# Minibinder variants against a mycobacterial nuclear transport factor 2 family protein

The target was a nuclear transport factor 2 family protein from an unclassified Mycobacterium.

Target sequence: MEADKEQIAEVLIRYAIGIDSKDWPLLRSCWTDEIDVDYQQLGRFTSADALTEVMARLHENMGPTYHRLSNFVIDIDEVGDRATVRSYVHAVLMLQPGDSTNWVDALGHYDDVFVRTADGWRISERVSRTARTLTGGDLAAAAAAAGVEGLE

Starting binder sequence: MKVEFIRSNKVVKKGEAKSKKELAEIAKELAKELYEEYKETNNFSEDNDVYITAFIVKLDSGKYYFIQLYRLKGKKEPVVVNFKEYEPKN

In silico complex, binder last:
């Protein structure tokens, strides 16, 4: 049970580090192949490969990002092969490489289901709830500067 | 070109477009509808820029685009903030 909770916490940390390092294989390793994940505005996903692809596309042109997870509440079932997990997430995303003036600050939580697999604990379900998003800088000017023909 | 807009592992729009501009207009319209749907269930502030969503767009040529949309403070229409062609790695 304590070793299991440590493994589950490691998966949550690996999730954050995978994104922030743009290490998409590391991020992918956090999930079962088939999932039920609801990231609200980003969408709902039933394939970890599809989720990872969207995460890669979303972050590939950003500057530094910091996903900080905390306040883990882990409840492992009696059989020991499934867990429900609550975590807080605080993500700060610099939207442009080499530029800290345009950013997003998102605060919320995840409600996860983890399952034990042959390779360890993995996330199989997630509901993400964002409580508040703040932005800084001039996202309209940044969007215009990023310019696609005929878009702005 | 024939196009499919994909969100949540599902095709949410099939259509035709002749240019990136037409793709962006379709994306903006889809995002507008989605913003109204999510506004009621999310803590959106009209005083801040709001991330709406992203789409993977698959073309019949085999090309893929990633299109990301925000609703910006003081603007009624969604704005495309990211529009990138890519090659999927599998």

All structures and outcomes here were computed by a prediction model rather than measured, so real binding may differ.

## Variant 1: F66E

Phe66, on the binder's fourth strand, lay against Val54, Arg57 and Leu58 of a target helix. Replacing it with glutamate gave a predicted loss, and the starting design was kept.

The model could no longer place the binder with confidence. Although glutamate might in principle pair with the target's Arg57, the mutation probably removed useful nonpolar surface and put a charge beside valine and leucine, which could not compensate for its lost hydration.

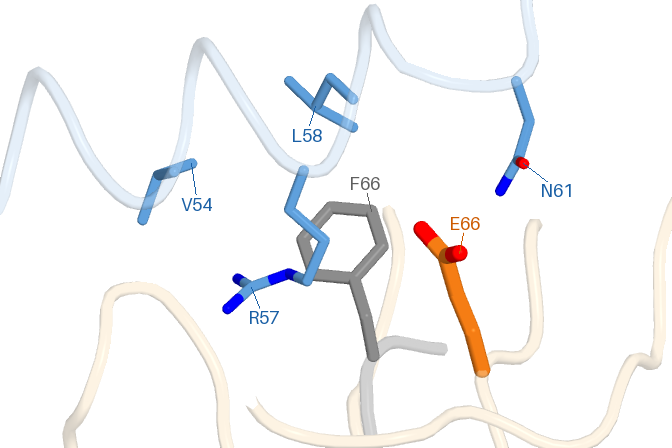
F66E beside the target's Val54, Arg57, Leu58 and Asn61, with the old side chain in gray, the new one in orange and target residues in blue. In every panel, a dashed line is a polar contact in that particular model; the text goes by what most predictions agree on, which may be fewer bonds.

## Variant 2: F66Y

Here the binder's Phe66 became tyrosine, adding a hydroxyl to the ring that met the target's Val54, Arg57 and Leu58. By the model, this variant was less likely to bind than the starting design, and it was dropped.

Again no reliable binding arrangement emerged. A ring alone was apparently not enough, perhaps because the site tolerated polar groups poorly, even uncharged ones.

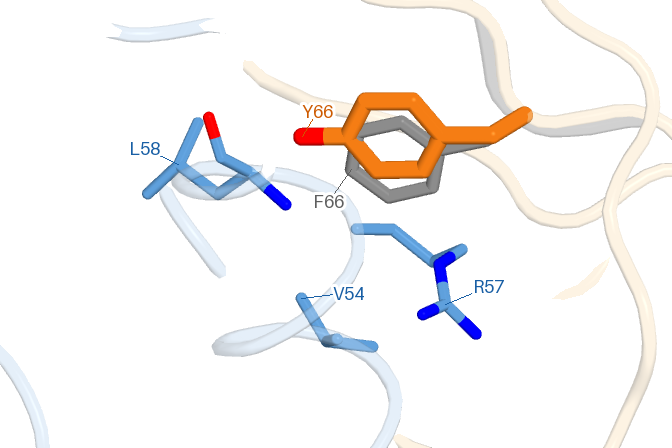
F66Y, with the variant laid onto the earlier design's pose beside the target's Val54, Arg57 and Leu58.

## Variant 3: N9L

Asn9, in a binder loop, made a hydrogen bond to the target's Thr46. Changing it to leucine left predicted binding about the same, so the starting design remained the best so far.

Leu9 gave up that bond and rested against the target's Ala50. Elsewhere, the binder's Val50 reached the target's Thr133 and Thr135, while the binder's Arg7 lost its bond to the backbone of the target's Gln40. These and other small gains and losses may have cancelled out.

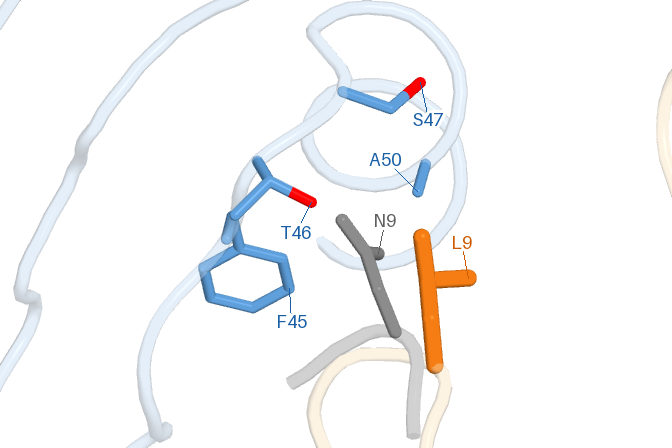
N9L near the target's Phe45, Thr46, Ser47 and Ala50.

## Variant 4: S8Y

Ser8, in the same binder loop, touched the target's Gly43 and Arg44 and hydrogen-bonded to the backbone of the latter. Tyrosine in its place brought a predicted loss against the starting design and was not kept.

The binder's position became too uncertain for contacts to be read. Since serine had sat close to the main chain of a target strand, there was plausibly too little room for a large ring.

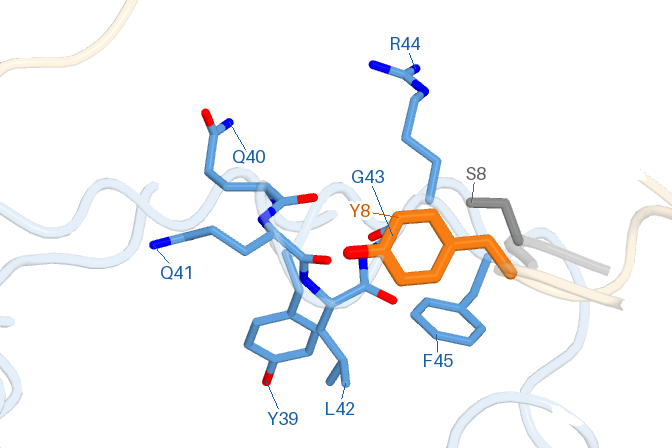
S8Y, with the variant laid onto the earlier design's pose along target residues Tyr39 to Phe45.

## Variant 5: S8G

Glycine replaced the binder's Ser8, removing the side chain beside the target's Gly43 and Arg44. The result was a large predicted gain, and this variant became the best design so far.

Gly8 formed a backbone-to-backbone hydrogen bond with the target's Leu42. Its binder neighbours also engaged more closely: Asn9 bonded to the backbones of the target's Arg44 and Thr46, and Arg7 settled against the target's Gly43. The binder's Phe66, however, lost touch with the target's Val54. Glycine is the smallest residue and allows unusual backbone angles, which probably let the loop pair with the target strand much as strands pair in a sheet.

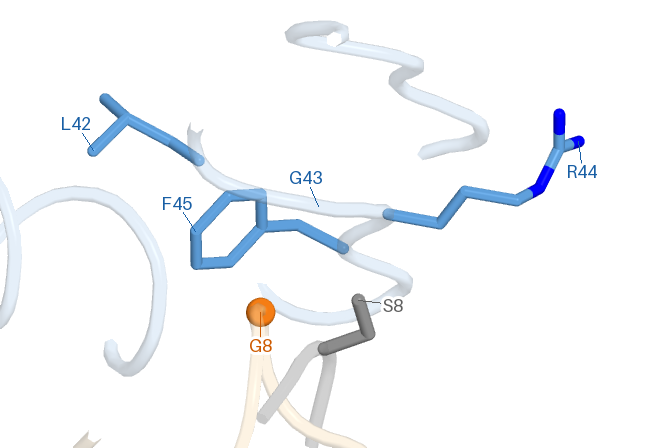
S8G beside the target's Leu42, Gly43, Arg44 and Phe45.

## Variant 6: Y86K/K89R

Both mutations lay in the binder's C-terminal loop, where Tyr86 leaned on the target's Arg57 and Lys89 had no lasting contact. The variant was about as likely to bind as the S8G design, by the model, and neither mutation was carried forward.

Lys86 formed a salt bridge with the target's Glu60. Arg89 formed another with the target's Glu53 and also met its Trp24, Ala56 and Arg57. Both positive side chains sat near the target's positive Arg57, however, so repulsion may have offset the attraction. Salt bridges exposed to water also often contribute little.

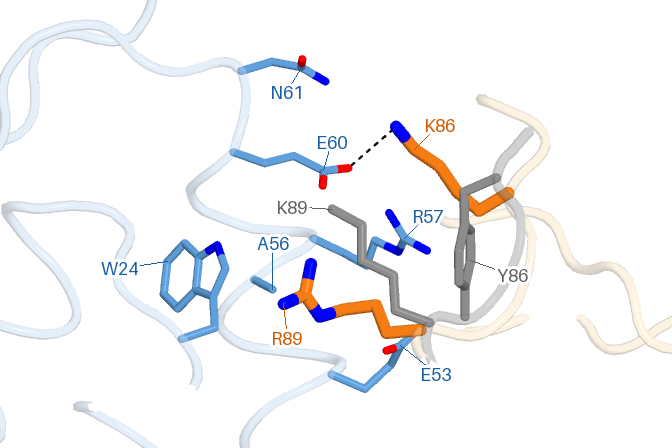
Y86K/K89R among the target's Trp24, Glu53, Ala56, Arg57, Glu60 and Asn61.

## Variant 7: K89Y

The binder's Lys89, which had no steady partner on the target, was next changed alone to tyrosine. The prediction was essentially unchanged, and the S8G design stayed in place.

Tyr89 lay against the target's Trp24 and Pro25, and its backbone hydrogen-bonded to the target's Glu53. A chain end is often mobile, so the cost of holding it still may have consumed whatever these contacts offered.

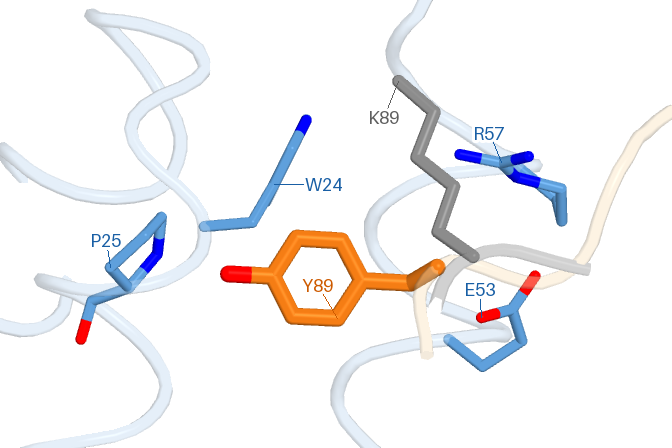
K89Y near the target's Trp24, Pro25, Glu53 and Arg57.

## Variant 8: F66Y

Tyrosine was tried at binder position 66 again, now in the S8G design, where Phe66 touched the target's Arg57 and Leu58. The model made this variant far less likely to bind, and phenylalanine was retained.

Tyr66 touched the same target residues, so the contacts did not explain the loss. One inference, consistent with the earlier glutamate and tyrosine variants, was that a polar group was costly to bury against this part of the helix.

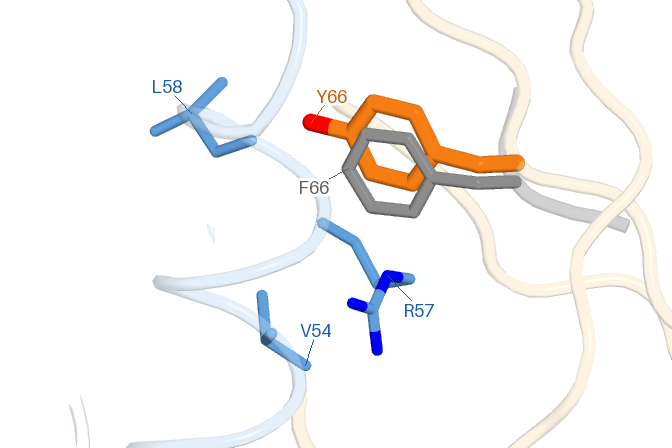
F66Y beside the target's Val54, Arg57 and Leu58.

## Variant 9: R7T

Arg7, on the binder's first strand, hydrogen-bonded to the backbone of the target's Gln40 and lay against its Gly43. Substituting threonine caused a large predicted loss relative to the S8G design, so arginine stayed.

Thr7 made no stable contact with the target. The binder's Asn9 also parted from the target's Ala50, and the binder's Asn42 lost a hydrogen bond to the target's Gln40. The short, branched side chain probably could not reach the target strand, loosening the surrounding interface.

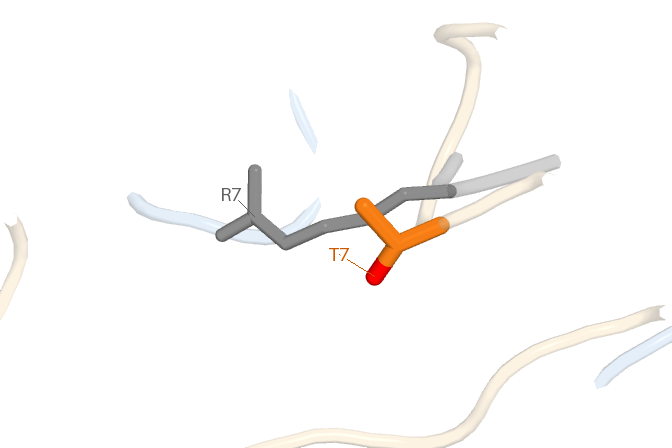
R7T, with the old binder laid onto the new pose and no target residue close enough to be drawn.

## Variant 10: Y51F

Tyr51, on the binder's third strand, sat against the target's Gln41 and Leu42. Removing its hydroxyl by mutation to phenylalanine gave a predicted gain, making S8G/Y51F the best design so far.

Phe51 kept the same partners, and the binder's Tyr86 picked up a contact with the target's Glu53. That contact had also appeared with K89Y without benefit, so the contacts offered no clear explanation. Possibly a wholly nonpolar ring was easier to bury beside the target's Leu42.

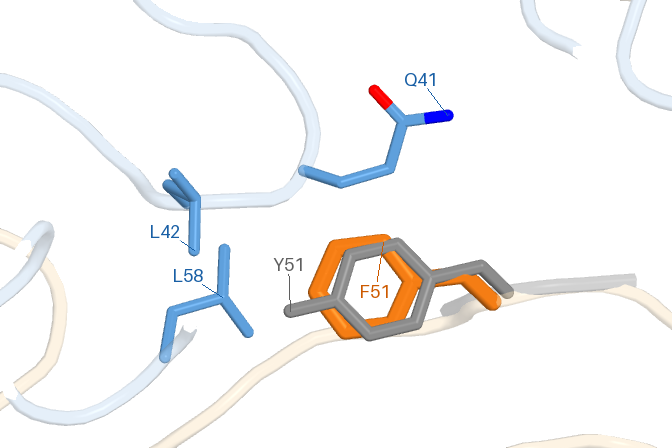
Y51F beside the target's Gln41, Leu42 and Leu58.

## Variant 11: K89V

In the S8G/Y51F design, the binder's Lys89 only grazed the target's Glu53. Valine there produced neither a predicted gain nor a loss and was not adopted.

Val89 brushed the same glutamate just as lightly, while the binder's Lys84 gained a hydrogen bond to the target's Asn61. With charged, aromatic and now aliphatic residues faring alike, position 89 seemed to contribute little.

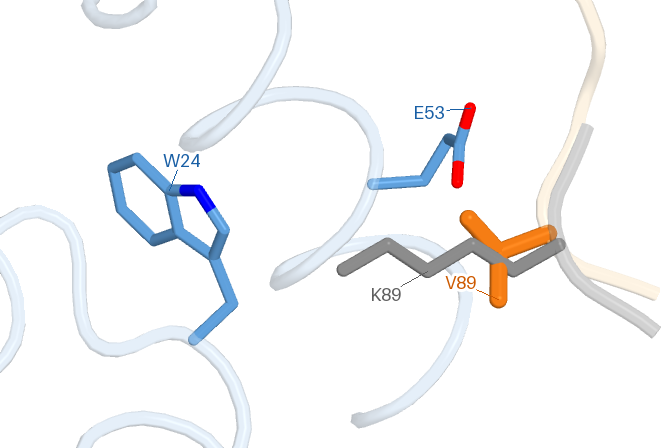
K89V near the target's Trp24 and Glu53.

## Variant 12: N9R

The binder's Asn9 paired backbone to backbone with the target's Arg44, hydrogen-bonded to its Thr46, and touched its Phe45 and Ala50. With arginine at this position, the model judged binding less likely than for S8G/Y51F, and the mutation was discarded.

Arg9 preserved the backbone pairing but merely touched the target's Thr46, and the other contacts disappeared. Its charge also came close to the target's Arg44. Because leucine had been tolerated, albeit before S8G, repulsion or excess length may have mattered more than the lost hydrogen bonds alone.

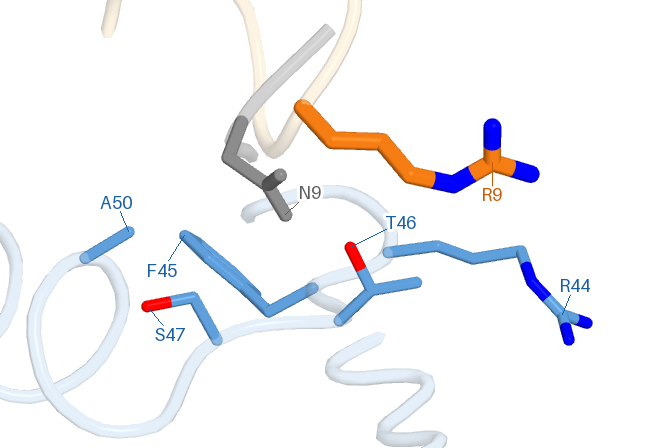
N9R among the target's Arg44, Phe45, Thr46, Ser47 and Ala50.

## Variant 13: L34V/N82S

Leu34, in the binder's helix, had no persistent target contact, and Asn82, on its fifth strand, only skimmed the target's Arg57 and Val148. Changing them to valine and serine, respectively, yielded a predicted gain. Both joined S8G/Y51F in the best design so far.

Val34 met the target's Gln41, whereas Ser82 remained marginal, near the target's Val148. The binder's Asn42 gained a hydrogen bond to the target's Gln41, and the binder's Asn43 bonded to the backbone of the target's Ala131. The binder's Tyr38 now rested on the target's Gln40 instead of bonding to its backbone, and some contacts elsewhere were lost. The binder's helix may have settled more favorably, but neither mutation was tested alone, so neither could be given the credit.

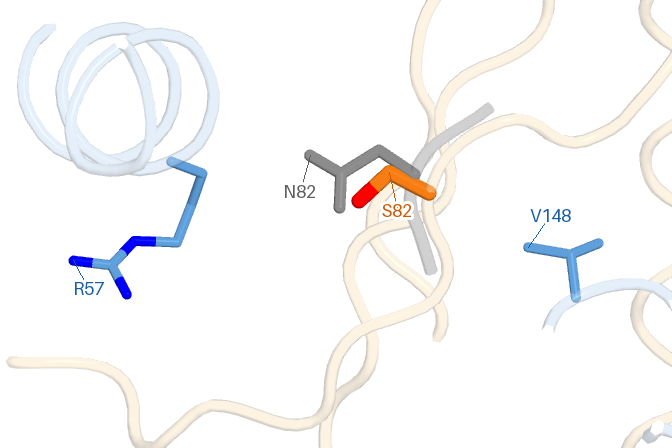
N82S near the target's Arg57 and Val148.

## Variant 14: G8M/K84D

Methionine replaced the binder's Gly8, whose backbone bonded to the target's Leu42, and aspartate replaced Lys84, which lightly touched the target's Asn61 from the binder's fifth strand. A large predicted loss followed, and both mutations were set aside.

The binder shifted on the target. Met8 pressed against the target's Gly43 and Arg44, and Asp84 hydrogen-bonded to the target's Asn61. The backbone bond at position 8 vanished, as did the bonds from the binder's Arg7 and Asn9 to the main chain of the target's Gln40 and Arg44. A side chain prying the loop away would fit the serine and tyrosine results, although a contribution from K84D could not be excluded.

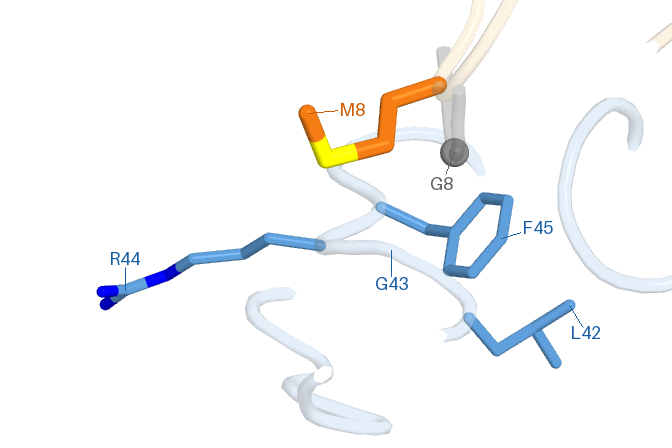
G8M beside the target's Leu42, Gly43, Arg44 and Phe45.

## Variant 15: R7W

The binder's Arg7 now bonded to the backbones of the target's Gln40 and Gln41 and touched its Gly43. Exchanging it for tryptophan left predicted binding level with the best design so far, which kept arginine.

Trp7 hydrogen-bonded to the backbone of the target's Gln41 and spread across that residue, Leu42 and Gly43. Set beside the threonine result, this suggested that the position needed enough reach to cover the strand and bond to it, rather than a positive charge.

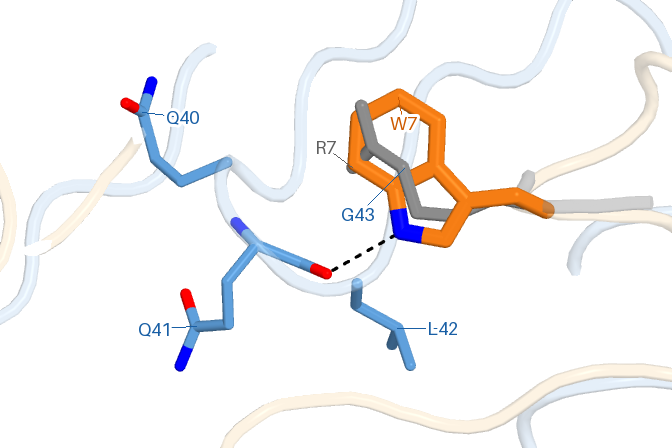
R7W along the target's Gln40, Gln41, Leu42 and Gly43.

## Variant 16: A24I

Ala24, in the binder's helix, made no regular contact with the target. Isoleucine there made no appreciable difference to the prediction and was not carried forward.

Ile24 likewise found no steady partner, which probably explained the indifference. A hydrogen bond appeared elsewhere, between the binder's Asp49 and the target's Thr135, without evident benefit.

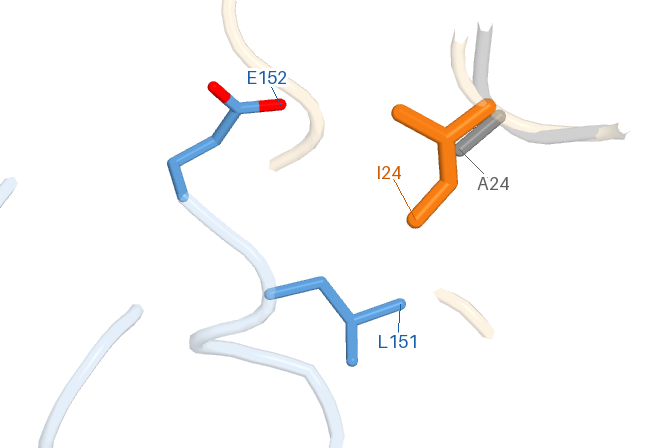
A24I with the target's Leu151 and Glu152.

## The final design: S8G/L34V/Y51F/N82S

The best design overall was variant 13, which by the model was far more likely to bind than the start and had a confidently predicted interface.

Final binder sequence: MKVEFIRGNKVVKKGEAKSKKELAEIAKELAKEVYEEYKETNNFSEDNDVFITAFIVKLDSGKYYFIQLYRLKGKKEPVVVSFKEYEPKN

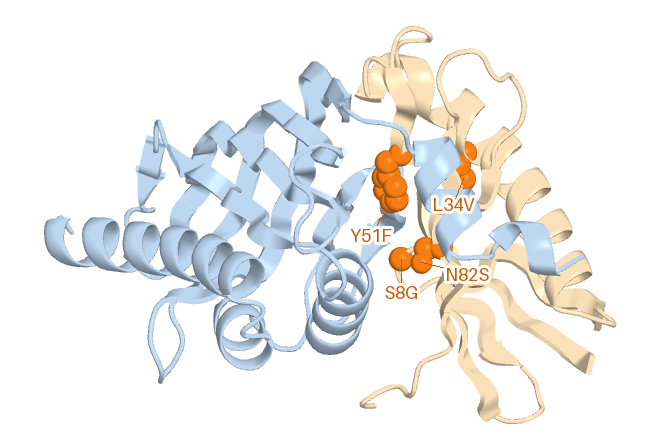
The whole final complex, with the target in pale blue, the binder in pale orange and the side chains that differ from the start as orange spheres.

## What this target wants from a binder

The predictions favored close hydrogen bonding along the target stretch from Gln40 to Thr46. On the binder, this called for a far-reaching side chain at position 7, either arginine or tryptophan, and for glycine at position 8. Asparagine suited position 9, although leucine was tolerated in the starting design. The binder's Val34, Tyr38, Asn42, Phe44 and Thr53 gathered around the target's Gln41, with Val34 tested only together with Ser82.

The model also preferred phenylalanine to tyrosine at binder positions 51 and 66, facing the surface formed by the target's Leu42, Val54, Arg57 and Leu58. The binder's Tyr70, Leu72, Val80, Val81 and Phe83 covered a further nonpolar patch between the target's Leu139 and Leu151, but these positions were never varied.

The predictions argued against a short side chain such as threonine at binder position 7, bulk at 8, arginine at 9 and polar groups at 66. Added contacts at the binder's C-terminal end, even salt bridges, brought no predicted gain.